The target was a bacterial cytochrome P460 domain-containing protein.

Target sequence: MKWFPMMLLALALAPLGVSAADAPVAPNGIALFGDYRSWEVIAPSYREDKNHIRVVLGNPAAVKAMRAKVRPMPDGAVLAKVAWTVRKHPDFPVATVPDSFAQVEFMVKDTAKYKDTGGWGFARFVGNSYKPYGKDAGFVMECFGCHTPVKGNDYLFTGYAQVP

Starting minibinder sequence: MRPELVELERTEIANYINLIFTVREDGRETTYSLVVDLKEESAKLYANGPPIVIEFPVRRVMSRSDFSDRTARELVERAIRRAAAR

Modelled complex:
Amino acid sequence: MKWFPMMLLALALAPLGVSAADAPVAPNGIALFGDYRSWEVIAPSYREDKNHIRVVLGNPAAVKAMRAKVRPMPDGAVLAKVAWTVRKHPDFPVATVPDSFAQVEFMVKDTAKYKDTGGWGFARFVGNSYKPYGKDAGFVMECFGCHTPVKGNDYLFTGYAQVP
Amino acid sequence: MRPELVELERTEIANYINLIFTVREDGRETTYSLVVDLKEESAKLYANGPPIVIEFPVRRVMSRSDFSDRTARELVERAIRRAAAR
């Protein structure tokens, strides 16, 4: 029998990931970048007033520009800032370590689309369910306001944390 | 020398207005953001730390078209005084 059914091929076609249509979407239309977890680390930081450990990740375009110290960032650059609450390590209490995932925030460079916010689109997704932050598209003004004092550095606080 | 306002820009999204201004003092320029929420009637100054609430100078602002250049300058002047007090 040469018609060994191609049922194995049909069964192997189950989708593995969540499509862009299923991803959470911020009120301004920016969807969660699900692949952010595989992006390269640009720099960690600690935010004292929030008591958060944070890591900024970047897609290939963002990382390339960060390594080259290029400002402004090119269109298509995307940054993800991941934040955790903190705790003292139970076996080494002088160390502060991540406790739980708090949120991920994105900055998306598109000079034409986001001209009203310095060429950057902003989005925040809160908690393990990635709940989109904000009641309407105006939520971005909180993000943009905080970043405006560094507009001379393309609205970025973060440089590449180099290792030798 | 006294702080001098040398640049003021305005951007708007939904019920928010961002007043982006630059102050020169002693040859140094600092850029600030003052984010006005027209619905909640609040203004927050963003500089180098947590935002500072700036007292809203008008009793009511109902829309972006009602938020005059005079009102914007009044808020910016309050913000400059608050920044100088730090």
């Amino acid at each position: 029998m040469k018609w060994f059914p191609m049922m194995l091929l049909a069964l192997a076609l189950a989708p593995l990931g969540v499509s862009a249509a299923d991803a959470p979407v911020a009120p301004n239309g920016i969807a969660l970048f699900g692949d952010y977890r595989s992006w390269e680390v640009i720099a960690p930081s600690y935010r004292e007033d929030k008591n958060h450990i944070r890591v900024v990740l970047g897609n290939p375009a963002a990382v390339k520009a960060m390594r080259a110290k290029v400002r402004p960032m090119p269109d298509g650059a995307v940054l993800a800032k991941v934040a955790w609450t903190v705790r003292k390590h139970p076996d080494f209490p002088v160390a502060t370590v991540p406790d739980s995932f708090a949120q991920v925030e994105f900055m998306v460079k598109d000079t034409a689309k986001y001209k009203d916010t310095g060429g950057w689109g902003f989005a925040r997704f809160v908690g393990n369910s990635y709940k989109p932050y904000g009641k309407d598209a105006g939520f971005v003004m909180e993000c943009f306001g905080c970043h405006t004092p560094v507009k001379g550095n393309d609205y970025l606080f973060t440089g590449y944390a180099q290792v030798p | 020398m006294r702080p001098e306002l040398v640049e003021l820009e305005r951007t708007e999204i939904a019920n928010y207005i961002n007043l982006i201004f630059t102050v020169r003092e002693d040859g140094r320029e600092t850029t600030y953001s003052l984010v006005v929420d027209l619905k909640e009637e609040s203004a927050k100054l963003y500089a180098n730390g947590p935002p500072i609430v700036i007292e809203f100078p008008v009793r009511r602002v109902m829309s972006r078209s009602d938020f005059s250049d005079r009102t914007a300058r009044e808020l910016v002047e309050r913000a400059i005084r608050r920044a100088a007090a730090r």

Every structure and every judgment about binding here came from computational prediction, not from measurement.

The first design, E9S+I20L, was less likely to bind than the starting binder, by the model. On the binder's first strand, E9 had formed a salt bridge with the target's K151, which the short, neutral serine only grazed. On the second strand, I20 had rested against the target's F144 and T148, whereas leucine met T148 and K151. Binder T11 also lost its hydrogen bond to the backbone of target D116. Either mutation could have been responsible, and the starting binder remained the running best.

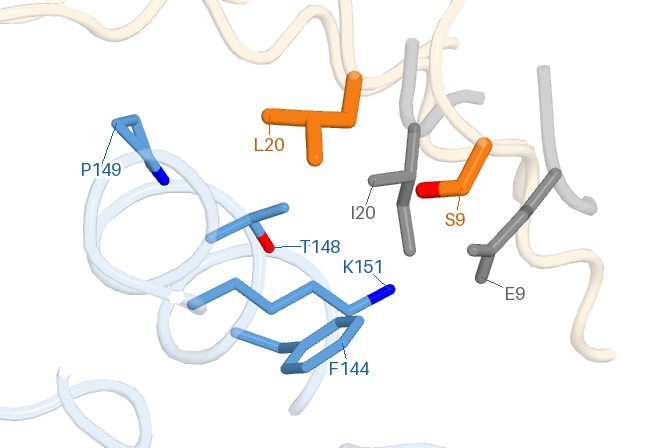
E9S+I20L near target F144, T148, P149 and K151, with old side chains in gray, new ones in orange and target residues in blue. In every panel, a dashed line is a polar contact in that particular model; the discussion ignores those that don't recur across predictions.

Y16F+Y46A left the binder far less likely to bind, by the model. Both tyrosines had lain against a helical stretch of the target, Y16 over G138 and M141, and Y46 over G145 and C146. Glycine has no side chain, so it leaves room for a ring to lie close to a helix. With one hydroxyl and one whole ring removed, no reliable complex was predicted, and the two losses could not be separated.

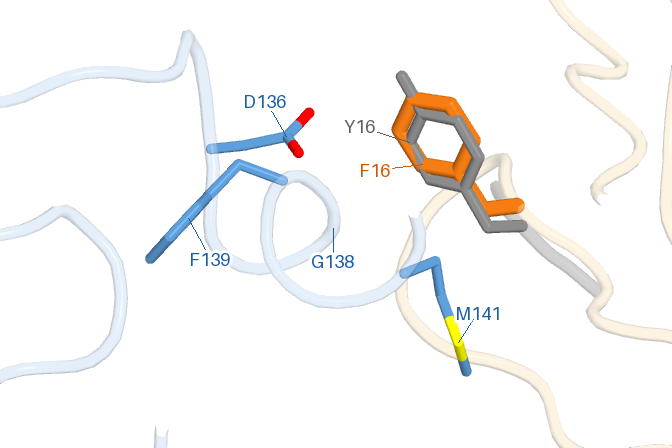
Y16F beside target D136, G138, F139 and M141.

With Y46S alone, the model found binding less likely. Serine at this fourth-strand position made only faint contact with the target's G145, C146 and P149. Binder S33 gained a hydrogen bond to the backbone of target G145, but that apparently did not make up for the surface the tyrosine ring had covered.

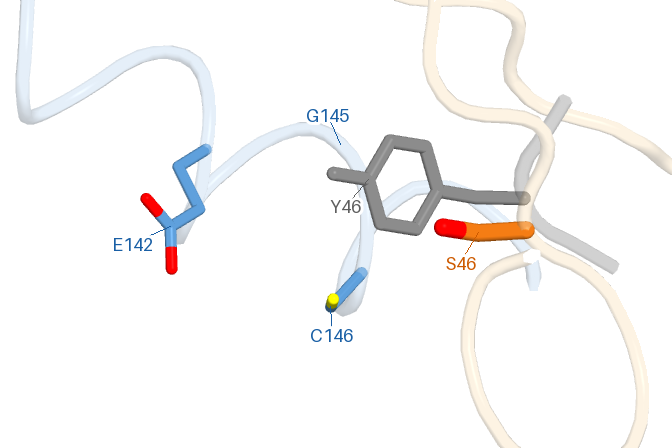
Y46S beside target E142, G145 and C146.

The design carrying Y16A+S33R was much less likely to bind in the prediction, which gave it no dependable placement on the target. Alanine removed the ring that had covered target G138 and M141. On the binder's third strand, arginine put a long, charged side chain where a small serine had fitted against target G145 and T148. A gap at one site and crowding at the other were both plausible causes.

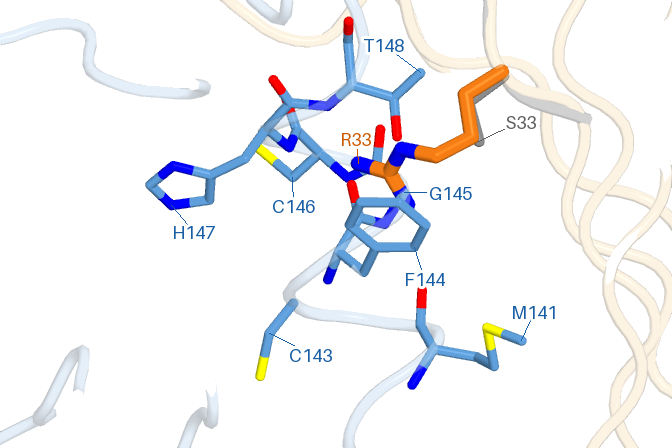
S33R laid onto the earlier design's pose, near target M141, F144, G145 and T148.

N18F+P50K made predicted binding far less likely. Binder N18 had sat on the second strand against the target's M141 and F144, while P50, in a loop, had no consistent contact. Phenylalanine might seem suited to such hydrophobic neighbors, but it needs much more room than asparagine, and replacing a proline can loosen a loop. The model produced no trustworthy complex in which to check either idea.

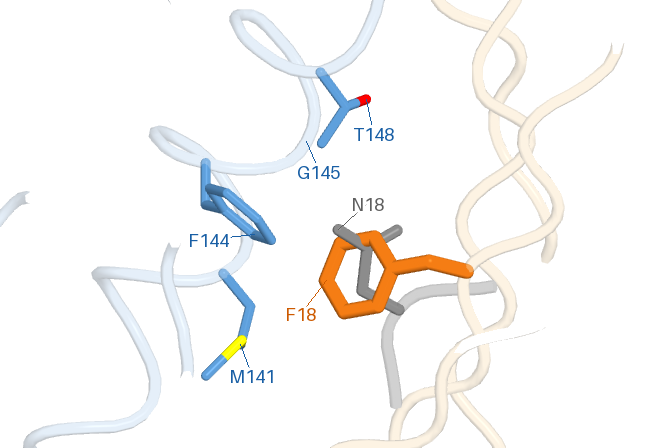
N18F among target M141, F144, G145 and T148.

For S33V+A47L, the modelled chance of binding fell sharply, and the binder's position was left uncertain. Valine added a branched side chain where serine had nestled against target G145 and T148. Leucine enlarged a loop residue that had only brushed target P149. This design alone could not show which addition mattered.

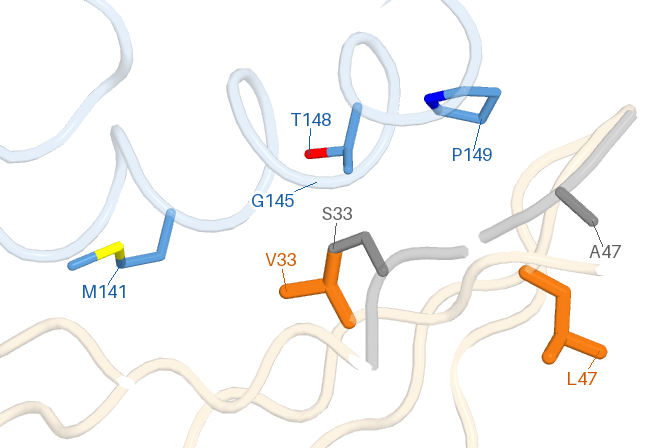
S33V+A47L near target M141, G145, T148 and P149.

A47L by itself was more likely to bind, by the model, and became the running best. Leucine touched target P149 as lightly as alanine had, although binder T31 now settled against that proline too. The direct contacts explained little, so the benefit may have come through the shape of the binder's loop. The result also pointed to S33V as the harmful part of the preceding pair.

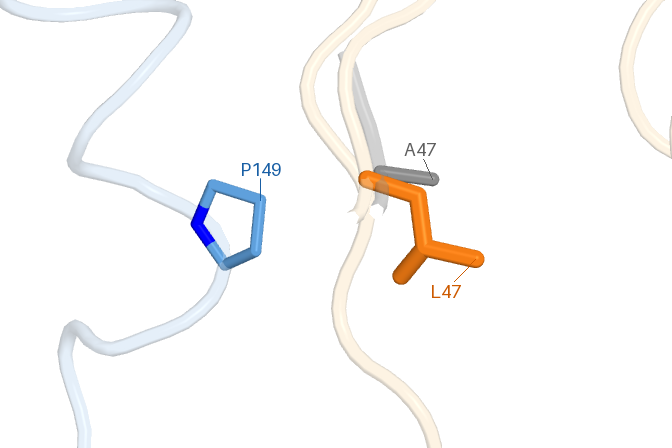
A47L beside target P149.

Adding E12R+Y46L gave a design that the model rated far less likely to bind than the running best. Binder E12 had been at the fringe of the interface, just reaching target D116 and M141, and arginine reversed its charge. Leucine replaced the flat ring over target G145 and C146 with a shorter, branched group. No credible complex emerged. The earlier Y46S result made the lost ring a suspect, without clearing E12R.

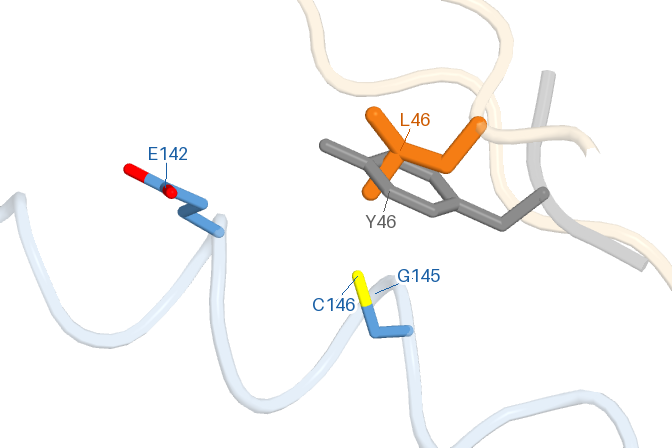
Y46L beside target E142, G145 and C146.

T11V+S33A raised the predicted likelihood of binding, and both mutations joined A47L in the running best. Binder T11 had hydrogen-bonded to the backbone of target D116. Valine, similar in shape but nonpolar, gave up that bond, stayed against D116 and also reached the target's hydrophobic M141 and F144. Alanine kept serine's contacts with target G145 and T148 while remaining small. Each mutation exchanged a hydroxyl-bearing side chain for a nonpolar one, which may have suited this surface, but neither was tested alone.

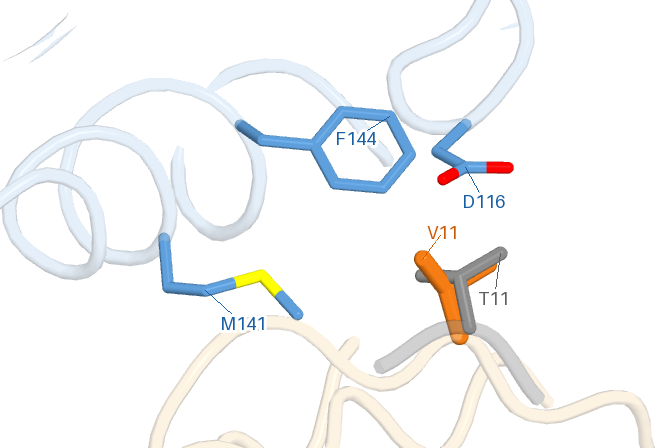
T11V against target D116, M141 and F144.

The Y46F design was less likely to bind, according to the model. Phenylalanine still covered target G145 and C146, and elsewhere binder V35 gained contact with target M141 while binder I20 lost touch with target K151. The mutation removed only a hydroxyl, for which no hydrogen bond had been seen, so the contacts did not clearly explain the decline. A ring alone was apparently not a full substitute for tyrosine.

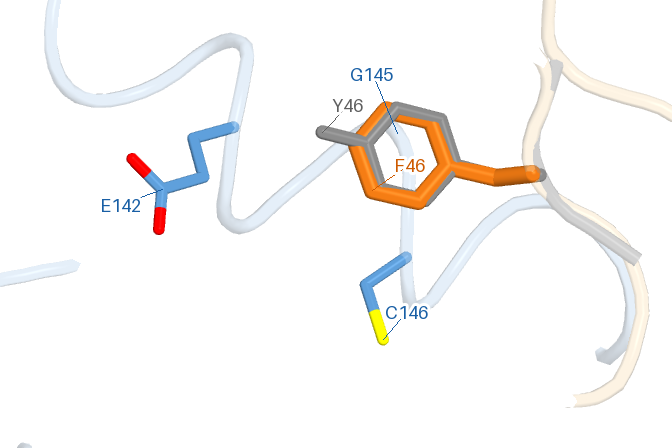
Y46F beside target E142, G145 and C146.

A14E left the binder about as likely to bind, by the model, and was not kept. The alanine, in a binder loop, had just skimmed target G138. Glutamate lay against the target's D136, A137 and G138, but brought its negative charge close to that of D136. Added contact and repulsion may have offset each other.

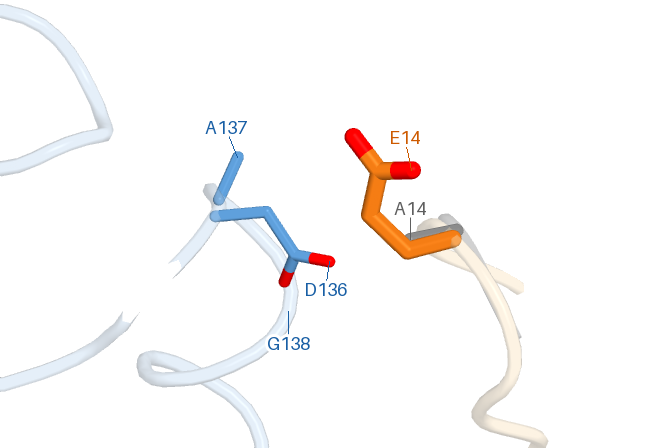
A14E near target D136, A137 and G138.

Y46F+V53E lowered the modelled likelihood of binding. Binder position 53, in a loop, had no lasting contact with the target as either valine or glutamate. F46 again lay over target G145 and C146, and binder I20 again lost target K151. The outcome resembled that of Y46F alone, suggesting that V53E had little effect.

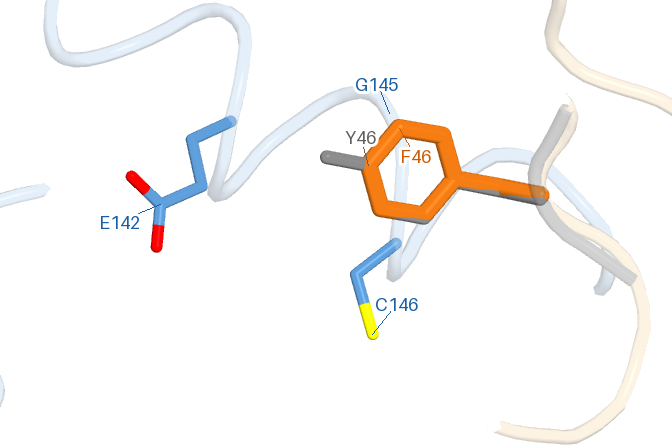
Y46F beside target E142, G145 and C146, in the design that also carried V53E.

With L47G, binding became far less likely in the model. Both residues made only slight contact with target P149, but the interface shifted elsewhere. Binder V11 and N18 lost contact with target F144, and N18 lost a hydrogen bond to target T148. New contacts from binder V35 to target M141 and from binder Y46 to target P149 did not compensate. Glycine makes a backbone more flexible, so leucine may have been helping to hold the nearby strands in position.

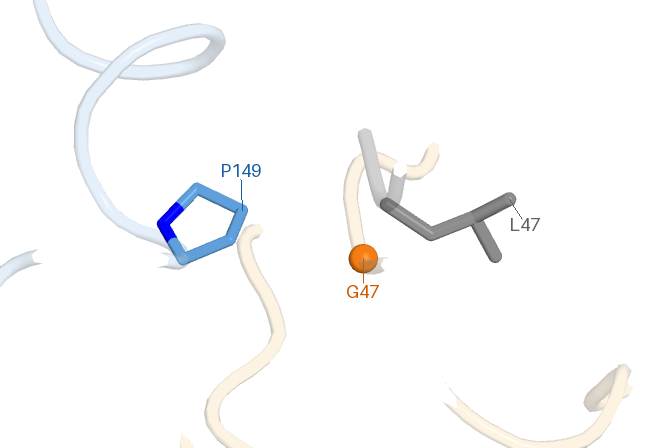
L47G beside target P149.

E9Y+A33T was also far less likely to bind, by the model, which could not place it with any certainty. Tyrosine removed the charge that had paired binder E9 with target K151. Threonine, branched like valine, added bulk against target G145 and T148. The mutations were not separated, but every design with a residue larger than serine at binder position 33 had now fared very poorly, consistent with a tight space against the helix.

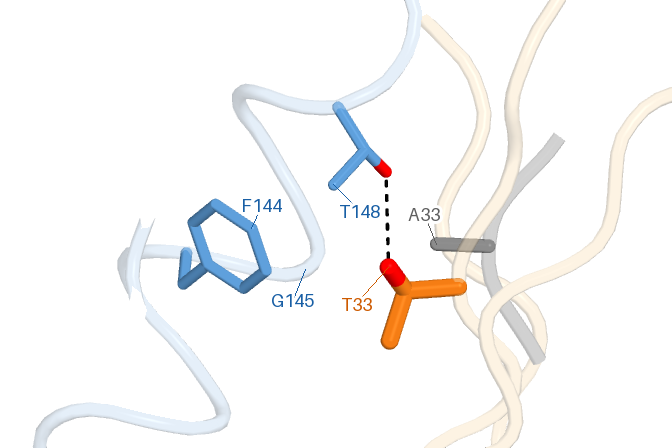
A33T near target F144, G145 and T148.

The model judged Y16M+I20N more likely to bind, and this pair was carried into the running best. Flexible methionine preserved the tyrosine's contacts with target G138 and M141. Binder I20 had touched target F144, T148 and K151, whereas the polar asparagine kept only T148. Binder N18 gave up target F144 and its hydrogen bond to T148, bonding instead to the backbone of target M141. Binder I13 gained contact with target A137, and the salt bridge from binder E9 to target K151 disappeared. The gain may have reflected a better seating of the strands along the helix, though it could not be assigned to either mutation.

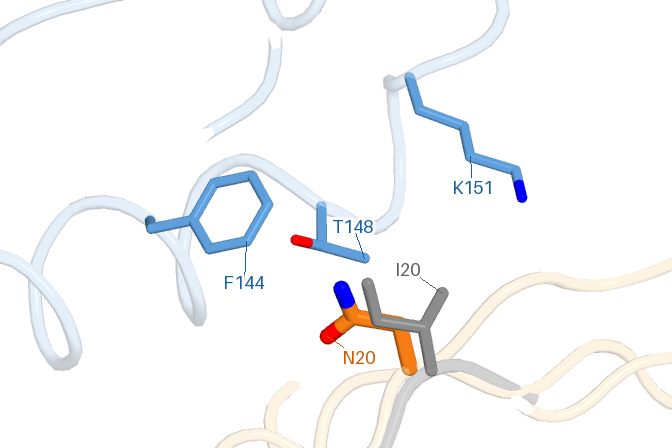
I20N near target F144, T148 and K151.

M16Y+L47G made the binder less likely to bind in the prediction. The restored tyrosine covered target G138 and M141 and added a hydrogen bond to target E142. Glycine, like leucine, scarcely met target P149, but binder I13 lost target A137 and binder P50 lost target D49. Because L47G had already been harmful alone, it was the likelier cause, and the new hydrogen bond was not enough to rescue the design.

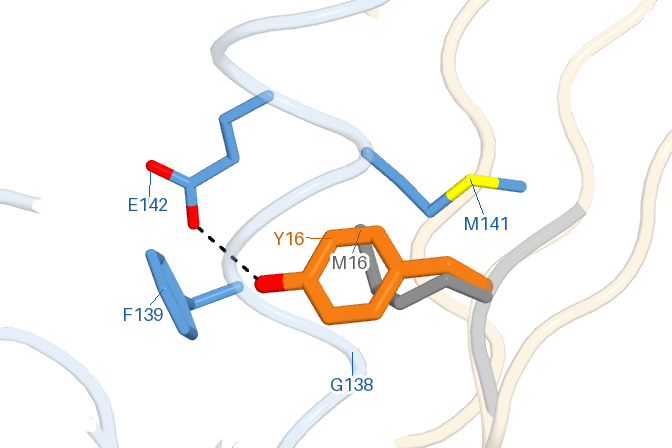
M16Y beside target G138, F139, M141 and E142.

E7K+T31V left the predicted likelihood of binding essentially unchanged and was not adopted. In the running best, E7 on the binder's first strand formed a salt bridge with target K151, and lysine turned this into a meeting of like charges. Valine kept threonine's contacts with target T148, P149 and K151. Either the salt bridge contributed little, as is common for exposed ones, or valine made up for its loss.

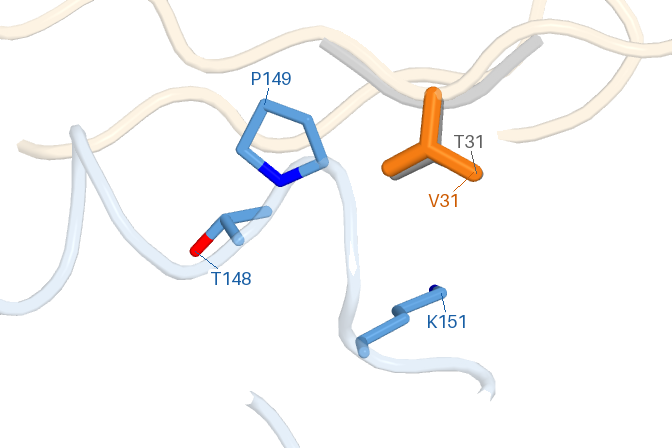
T31V against target T148, P149 and K151.

A14E+M16Y was about as likely to bind as the running best, by the model, and did not replace it. Glutamate again met target D136, A137 and G138, with like charges close together. Tyrosine covered target G138 and M141 as methionine had, this time without a hydrogen bond to target E142. Since A14E had been neutral earlier, the two residues seemed roughly interchangeable at binder position 16. That suggested, without proving it, that I20N had supplied the gain from Y16M+I20N.

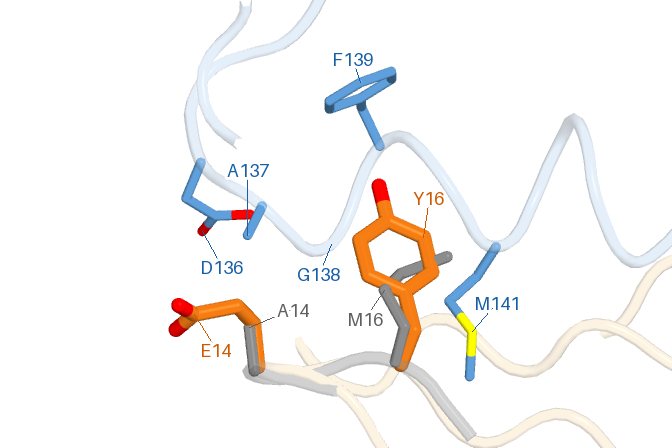
A14E+M16Y near target D136, A137, G138, F139 and M141.

The best design overall carried T11V+Y16M+I20N+S33A+A47L. By the model, it was far more likely to bind than the starting binder, and its interface was predicted with confidence.

Final sequence: MRPELVELERVEIANMINLNFTVREDGRETTYALVVDLKEESAKLYLNGPPIVIEFPVRRVMSRSDFSDRTARELVERAIRRAAAR

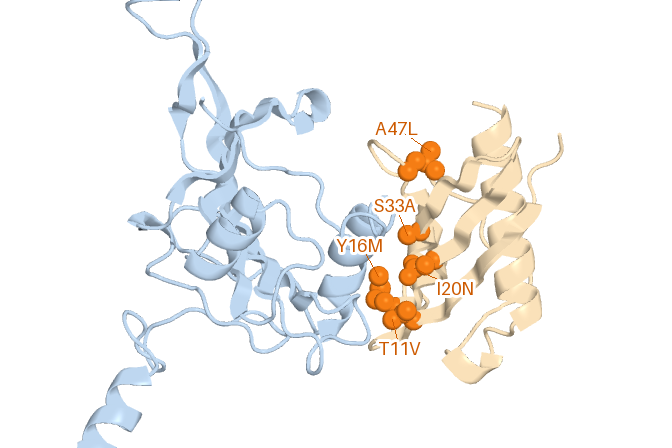
The whole final complex, with the target in pale blue, the binder in pale orange and the side chains that differ from the start as orange spheres.

The predictions favored a binder whose strands lay closely along the target's helical surface from A137 to T148. Target M141 was the hub, surrounded by binder V11, I13, M16 and N18. The favored side chains there were nonpolar at 11 and 13, methionine or tyrosine at 16, and a compact asparagine at 18 that could bond to the target's backbone. Over target G145, the predictions preferred a small residue at binder position 33, alanine or serine, and tyrosine at 46, where even phenylalanine fell short. Near target T148 and P149, they favored asparagine at binder position 20, accepted threonine or valine at 31, and preferred leucine at 47 despite its slight direct contact.

The clearest things to avoid, by the model, were replacing Y46 and putting glycine at 47. Larger or branched residues at 33 also looked unfavorable, as did phenylalanine at 18, though these were only tested alongside other mutations. Charged residues near the target's D136 and K151 seemed to matter less than a close fit along the helix.